Target, the ChsH2 C-terminal OB-fold domain-containing protein from Streptomyces: MGPRGTVTTYCIVNIKAKNLDIEVPYVYAHIALDGADLALHGRIGGIPYDQVRMGLRVEPVWTDGGRHPDHYRPTGEPDADYETYKELL

Starting nanobody binder, numbered sequentially: QVQLVETGGGLVQAGGSLRLSCAASGNIFSLNLMGWFRQAPGKQRELVAAINSNRNAPYADSVKGRFTISRDNTKGSVYLQMNSLKPEDTAVYYCAASEGFSLRSEDSYWGRGTQVTVSS

In silico complex, binder last:
Amino acid sequence: MGPRGTVTTYCIVNIKAKNLDIEVPYVYAHIALDGADLALHGRIGGIPYDQVRMGLRVEPVWTDGGRHPDHYRPTGEPDADYETYKELL
Amino acid sequence: QVQLVETGGGLVQAGGSLRLSCAASGNIFSLNLMGWFRQAPGKQRELVAAINSNRNAPYADSVKGRFTISRDNTKGSVYLQMNSLKPEDTAVYYCAASEGFSLRSEDSYWGRGTQVTVSS
């Protein structure tokens, strides 16, 4: 299981790219990873797009042996406090 | 290009209220994250509140429950309603906006700031 992370901010993508096999709308998020002073971008799945929020706790989902997680999904933890991710905003 | 102009600052008694407005012009529909920073004399600038295009809005603990950020995506405006003001809220307040995910990036837009002074 890869490191968990925190959604610091996100946007809703409503335009389907012709080379991307992902249904719209989908959520594209900035994710601060636990234990590292790094953040990355990823898709949020496993939650209705209108329930994604800043501070959402997430974990990676791996498929197809890719070099990156396929997406991130909620862990069920309480949302992170603003003070823990504010410096990344 | 986006330009930001803050209004609504001034002098107010402790316990009072002010409403800051930030008008964005230019390519306003590309904006994702907007927010308010403040900087008091001798202190580092701090992010007070942020709001994304879906109106999700986190707040600094020091203002939670007293300040409310809101946004009008069609006008490109962001607002900060400041209630129950305290002398420690005295600062220059800056509007900031980003097309991306961080207000602190070199590509972010900033207003010139508006002074808020809270007297006891």

All structures and binding effects described here came from computation, not measurement.

The first mutant was Pro58→Val, in CDR2, where the proline rested against target Met54 and Tyr82. Predicted binding was much higher. Valine kept both partners, while binder Asn32 gained a hydrogen bond to the target's Tyr10 backbone and binder Leu33 and Asn52 engaged target Thr9. Removing the rigid proline may have let the binder settle more closely. This became the working design.

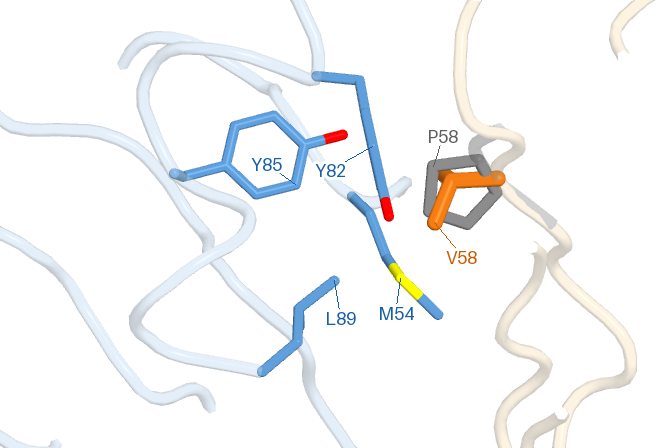
Pro58→Val, with the old side chain gray, the new one orange, and target Met54, Tyr82, Tyr85 and Leu89 blue. These views use one predicted model apiece and draw its polar contacts as dashes; some don't hold up in repeat predictions, and the text doesn't count them.

Tyr59→Phe + Ser108→Ala changed a CDR2 residue that grazed target Tyr82 and a CDR3 residue with no stable contact. With these introduced, binding was expected to stay about the same. Neither position gained contacts, suggesting both were peripheral, although binder Asn32 lost its hydrogen bond. The pair was not kept.

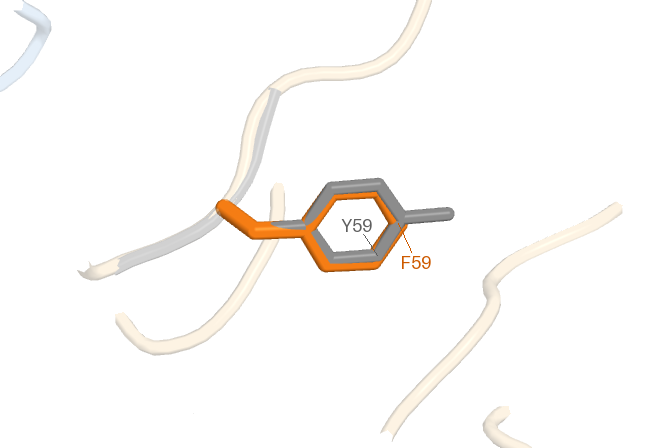
Tyr59→Phe, with no target residue near enough to draw.

Leu103→Val + Arg104→Lys altered CDR3. The leucine only brushed target Leu89, but the arginine hydrogen-bonded to the backbone of target Lys86, Glu87 and Leu89, lay against the last two, and formed a salt bridge with Glu87. The pair was predicted to be highly detrimental to binding and was dropped. Lysine retained only the salt bridge, suggesting that charge alone could not replace arginine's several hydrogen-bond donors.

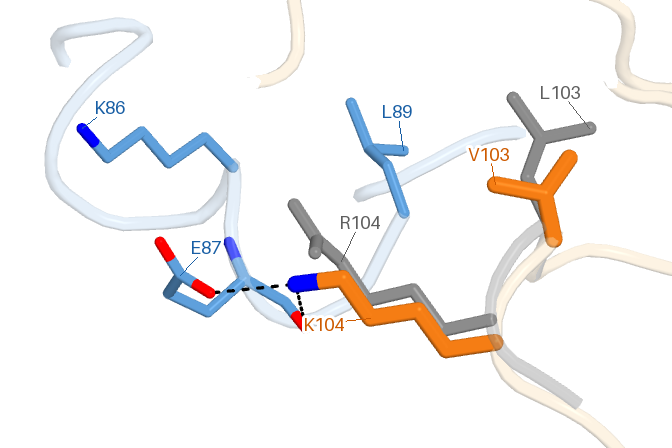
Leu103→Val + Arg104→Lys beside target Lys86, Glu87 and Leu89.

Leu103→Val + Arg104→His replaced the same two residues at the target's C-terminal end. The model said this greatly weakened the interface, and it could not place the binder reliably. Histidine was probably too short to stand in for arginine, though the valine may have contributed in both mutants.

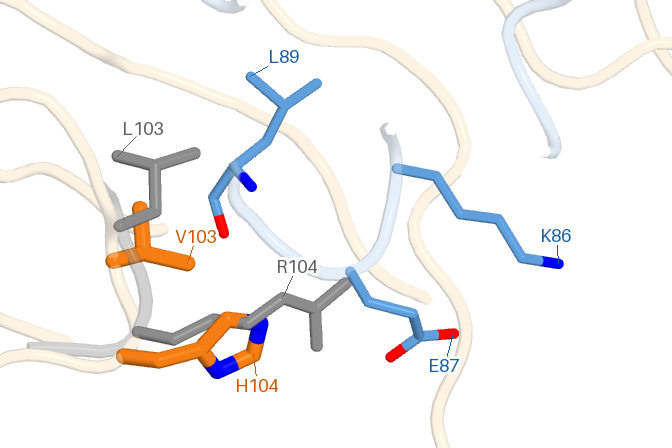
Leu103→Val + Arg104→His beside target Lys86, Glu87 and Leu89.

Asn56→Gln lengthened a CDR2 side chain that lay against target Tyr10 and Arg53 and hydrogen-bonded to Tyr10 and the Met54 backbone. Computed binding was lower. Glutamine kept both bonds but shifted its packing from Tyr10 to Met54, and binder Asn32, Leu47 and Asn52 each lost a hydrogen bond. The extra methylene seemed to nudge the surrounding interface out of register.

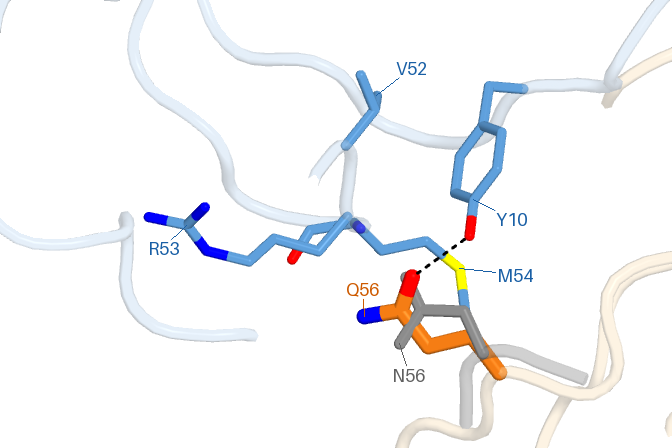
Asn56→Gln among target Tyr10, Val52, Arg53 and Met54.

Asn56→Tyr + Tyr59→Phe replaced that same hydrogen-bonding asparagine and the tyrosine near target Tyr82. With both in place, binding was expected to weaken sharply. Tyr56 touched target Tyr10, Arg53 and Met54 but made neither hydrogen bond, and the contacts gained with Val58 disappeared. The bulky ring at 56 was the likelier cause, since Phe59 had been tolerated earlier.

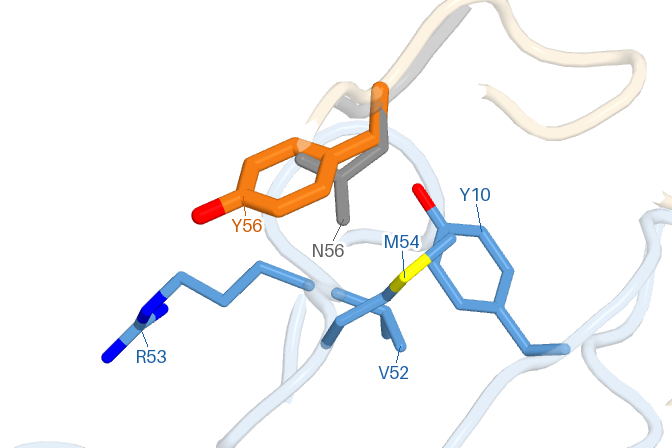
Asn56→Tyr among target Tyr10, Val52, Arg53 and Met54.

Glu99→Ser + Glu106→Pro removed two CDR3 glutamates, neither in lasting contact with the target. Relative to the working design, the pair was predicted to benefit binding. The new residues made no stable contacts either, so contacts did not explain the gain. A stiffer loop or reduced negative charge might have helped. Both changes joined the working design.

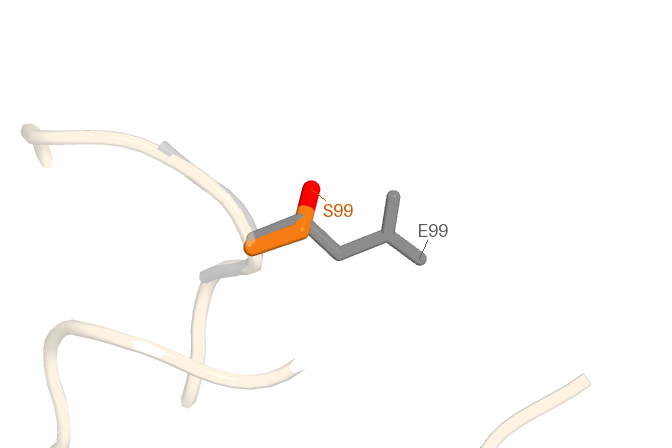
Glu99→Ser, with no target residue within drawing range.

Ser53→Thr + Leu103→Ile changed a CDR2 serine that skimmed target Cys11 and the CDR3 leucine near target Leu89. The modelled interface was much weaker. Ile103 packed against Leu89, but Thr53 made no stable contact, and binder Asn32 and Asn52 lost their bonds to the target's Tyr10 backbone, Asn52 also its bond to Thr9. A few new contacts formed elsewhere. Branching at 53 may have disturbed this network, though neither change was tested alone.

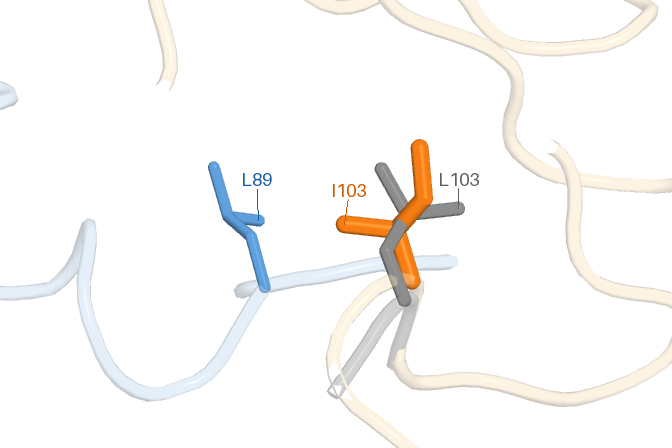
Leu103→Ile next to target Leu89.

Ala50→Pro + Tyr59→Phe altered CDR2, where the alanine lightly touched target Met54 and Leu89 and the tyrosine grazed target Tyr82. For this mutant, predicted binding was higher. Pro50 nestled against Tyr82 and Leu89, while binder Leu47 stopped packing against Tyr82 and Phe59 stayed marginal. The proline ring plausibly filled a hydrophobic gap. Both changes were carried forward.

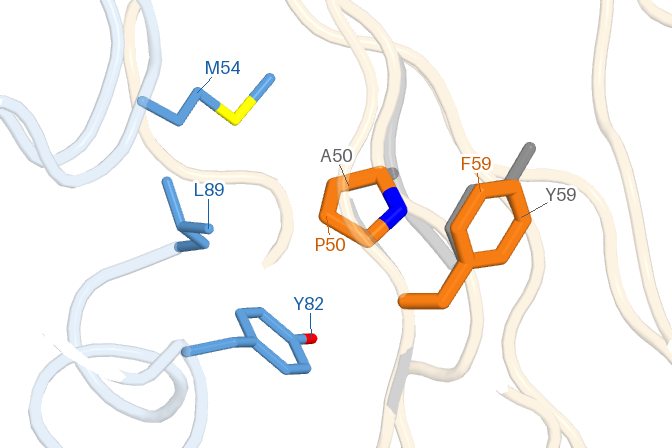
Ala50→Pro + Tyr59→Phe with target Met54, Tyr82 and Leu89.

Val58→Trp + Ser102→Met enlarged the valine on target Met54 and Tyr82 and a CDR3 serine at the edge of target Leu88 and Leu89. Introducing them was expected to weaken binding greatly. Trp58 added a hydrogen bond to target Tyr85, and Met102 reached target His30 and Leu88, but binder Asn32 and Leu47 lost hydrogen bonds and Ala60 lost its packing. The added bulk probably pushed other parts of the interface apart.

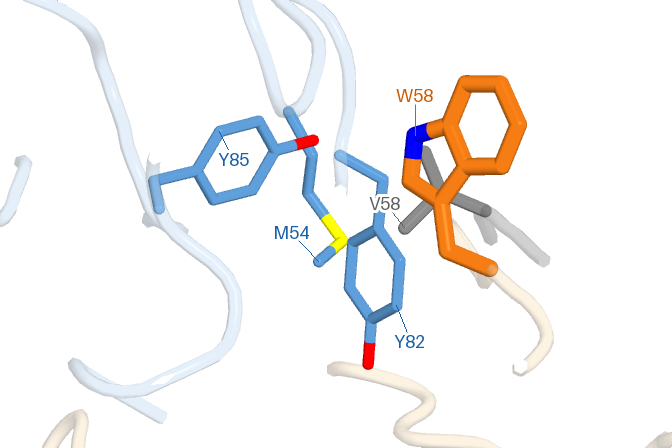
Val58→Trp with target Met54, Tyr82 and Tyr85.

Phe101→Leu + Ser102→Asp changed that serine and its CDR3 neighbor, whose ring lay against target Thr9, Tyr10, Cys11, Tyr28, His30 and His41. The pair was computed to be very detrimental to binding. Leucine stayed in the site and gained a backbone hydrogen bond to Thr9 but no longer reached His41, while binder Asn32 and Asn52 lost hydrogen bonds. Either losing the ring or placing an acid near the target's terminal leucines could have been responsible.

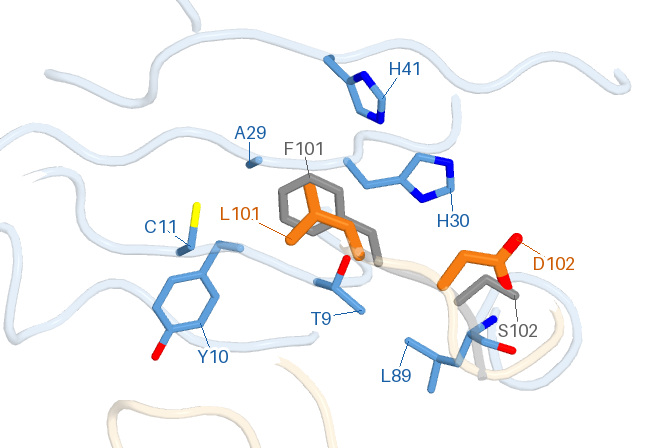
Phe101→Leu + Ser102→Asp with target Thr9, Tyr10, Cys11, Ala29, His30, His41 and Leu89.

Asn54→Ile + Phe101→Asp replaced the same ring and a CDR2 asparagine that touched target Tyr10 and Ile12 and hydrogen-bonded to the former. According to the model, the interface weakened severely. Ile54 kept the packing without the bond. Asp101 hydrogen-bonded to target His41 but lost Tyr10, Cys11 and Tyr28, and a small charged group probably suited this site poorly.

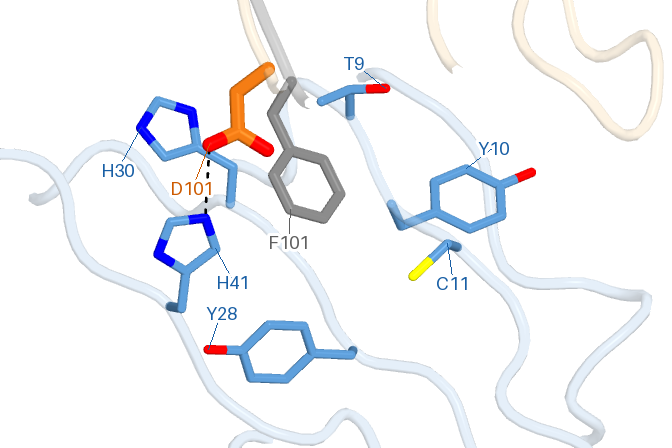
Phe101→Asp amid target Thr9, Tyr10, Cys11, Tyr28, His30 and His41.

Val58→Ser + Leu103→Asn put polar residues where the valine met target Met54 and Tyr82 and the leucine brushed target Leu89. Predicted binding was far lower. No dependable pose emerged from which to read contacts, but the loss of hydrophobic surface was a plausible cause.

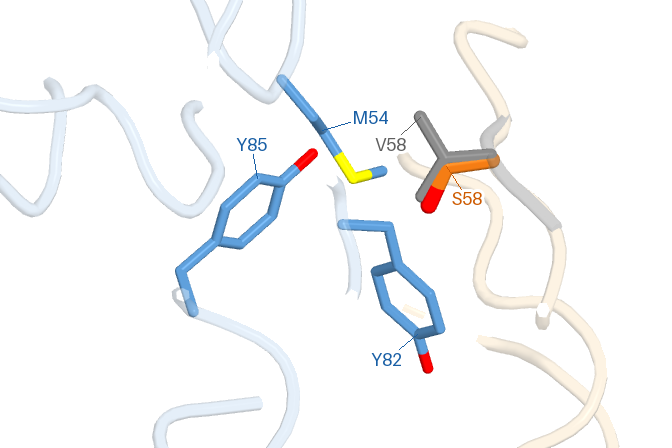
Val58→Ser overlaid on the working design's pose, with target Met54, Tyr82 and Tyr85.

Val58→Met changed only the residue on target Met54 and Tyr82. With it introduced, binding was expected to hold roughly steady. Methionine kept both partners, and binder Asn56 gained a hydrogen bond to target Tyr10 while binder Leu47 and Ala60 lost contacts. A flexible hydrophobic chain apparently served about as well, and the working design kept valine.

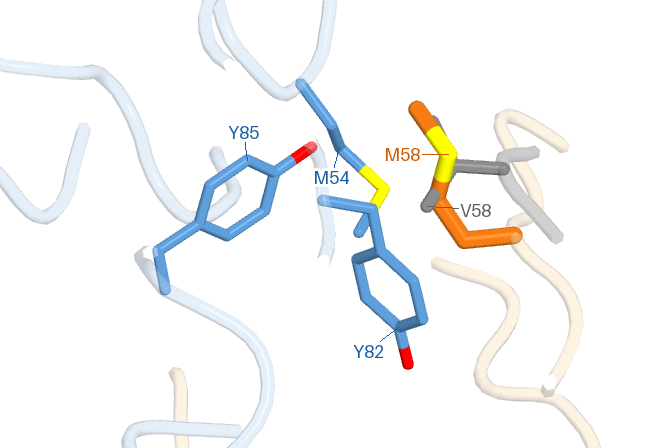
Val58→Met with target Met54, Tyr82 and Tyr85.

Phe101→Glu + Arg104→Pro replaced both the ring on the target's strands and the arginine holding its C-terminal end. This was predicted to be strongly detrimental to binding. The binder could not be placed with confidence, probably because CDR3 had lost both of its main anchors.

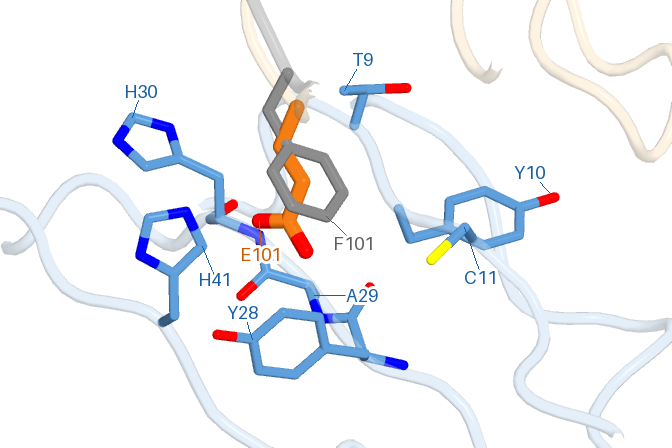
Phe101→Glu overlaid on the working design's pose, with target Thr9, Tyr10, Cys11, Tyr28, His30 and His41.

Asn32→Tyr + Ser53→Asn changed the CDR1 asparagine bonded to the target's Tyr10 backbone and the serine skimming target Cys11. The model indicated a much weaker interface. Both new residues pressed on Cys11, and Asn53 bonded to the target's Ile12 backbone, but the Tyr10 bond vanished and binder Leu33 and Ala60 lost packing contacts. Crowding seemed likely, since that bond had once been lost without apparent cost.

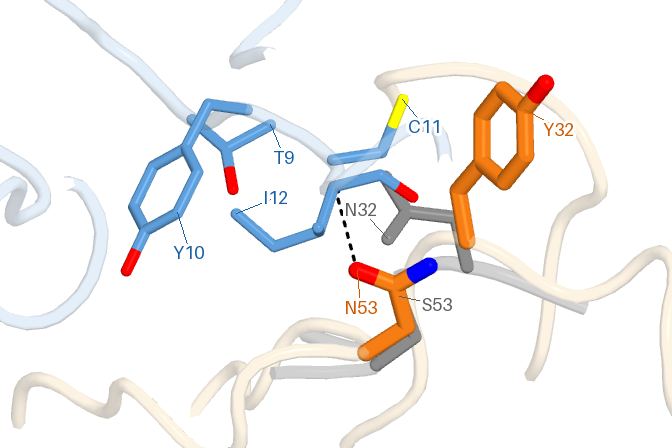
Asn32→Tyr + Ser53→Asn along target Thr9, Tyr10, Cys11 and Ile12.

The best design carried Ala50→Pro + Pro58→Val + Tyr59→Phe + Glu99→Ser + Glu106→Pro. It had a confidently modelled interface and was predicted to bind far better than the starting nanobody.

Final sequence: QVQLVETGGGLVQAGGSLRLSCAASGNIFSLNLMGWFRQAPGKQRELVAPINSNRNAVFADSVKGRFTISRDNTKGSVYLQMNSLKPEDTAVYYCAASSGFSLRSPDSYWGRGTQVTVSS

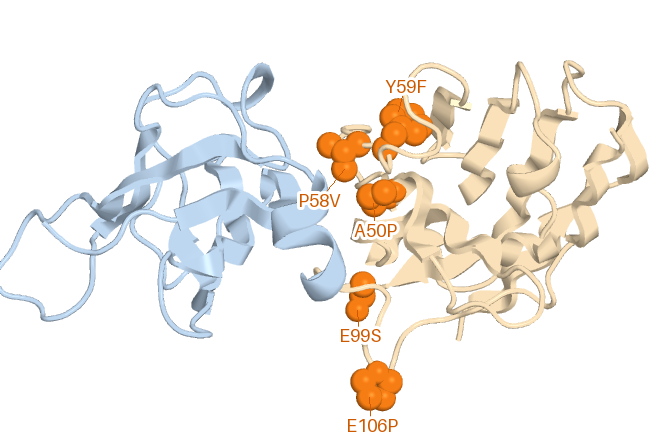
The final complex, with the target pale blue, the binder pale orange and the changed side chains as orange spheres.

Overall, the predictions favored moderately sized hydrophobic residues against target Met54, Tyr82 and Leu89: valine or methionine at binder position 58 and probably proline at 50. Around target Tyr10, they favored compact hydrogen-bonding asparagines at binder positions 32, 52, 54 and 56, though only 56 was tested alone and 52 was never varied. In CDR3, they favored aromatic Phe101 on the target's strands and Arg104 at its C-terminal end, with Ser99 and Pro106 helping as a pair. The changes to avoid, mostly inferred from double mutants, were larger residues at 32, 53, 56 or 102, tryptophan or serine at 58, acids at 101, and replacements of Leu103 or Arg104. New local contacts often failed to improve predicted binding when established ones were lost elsewhere.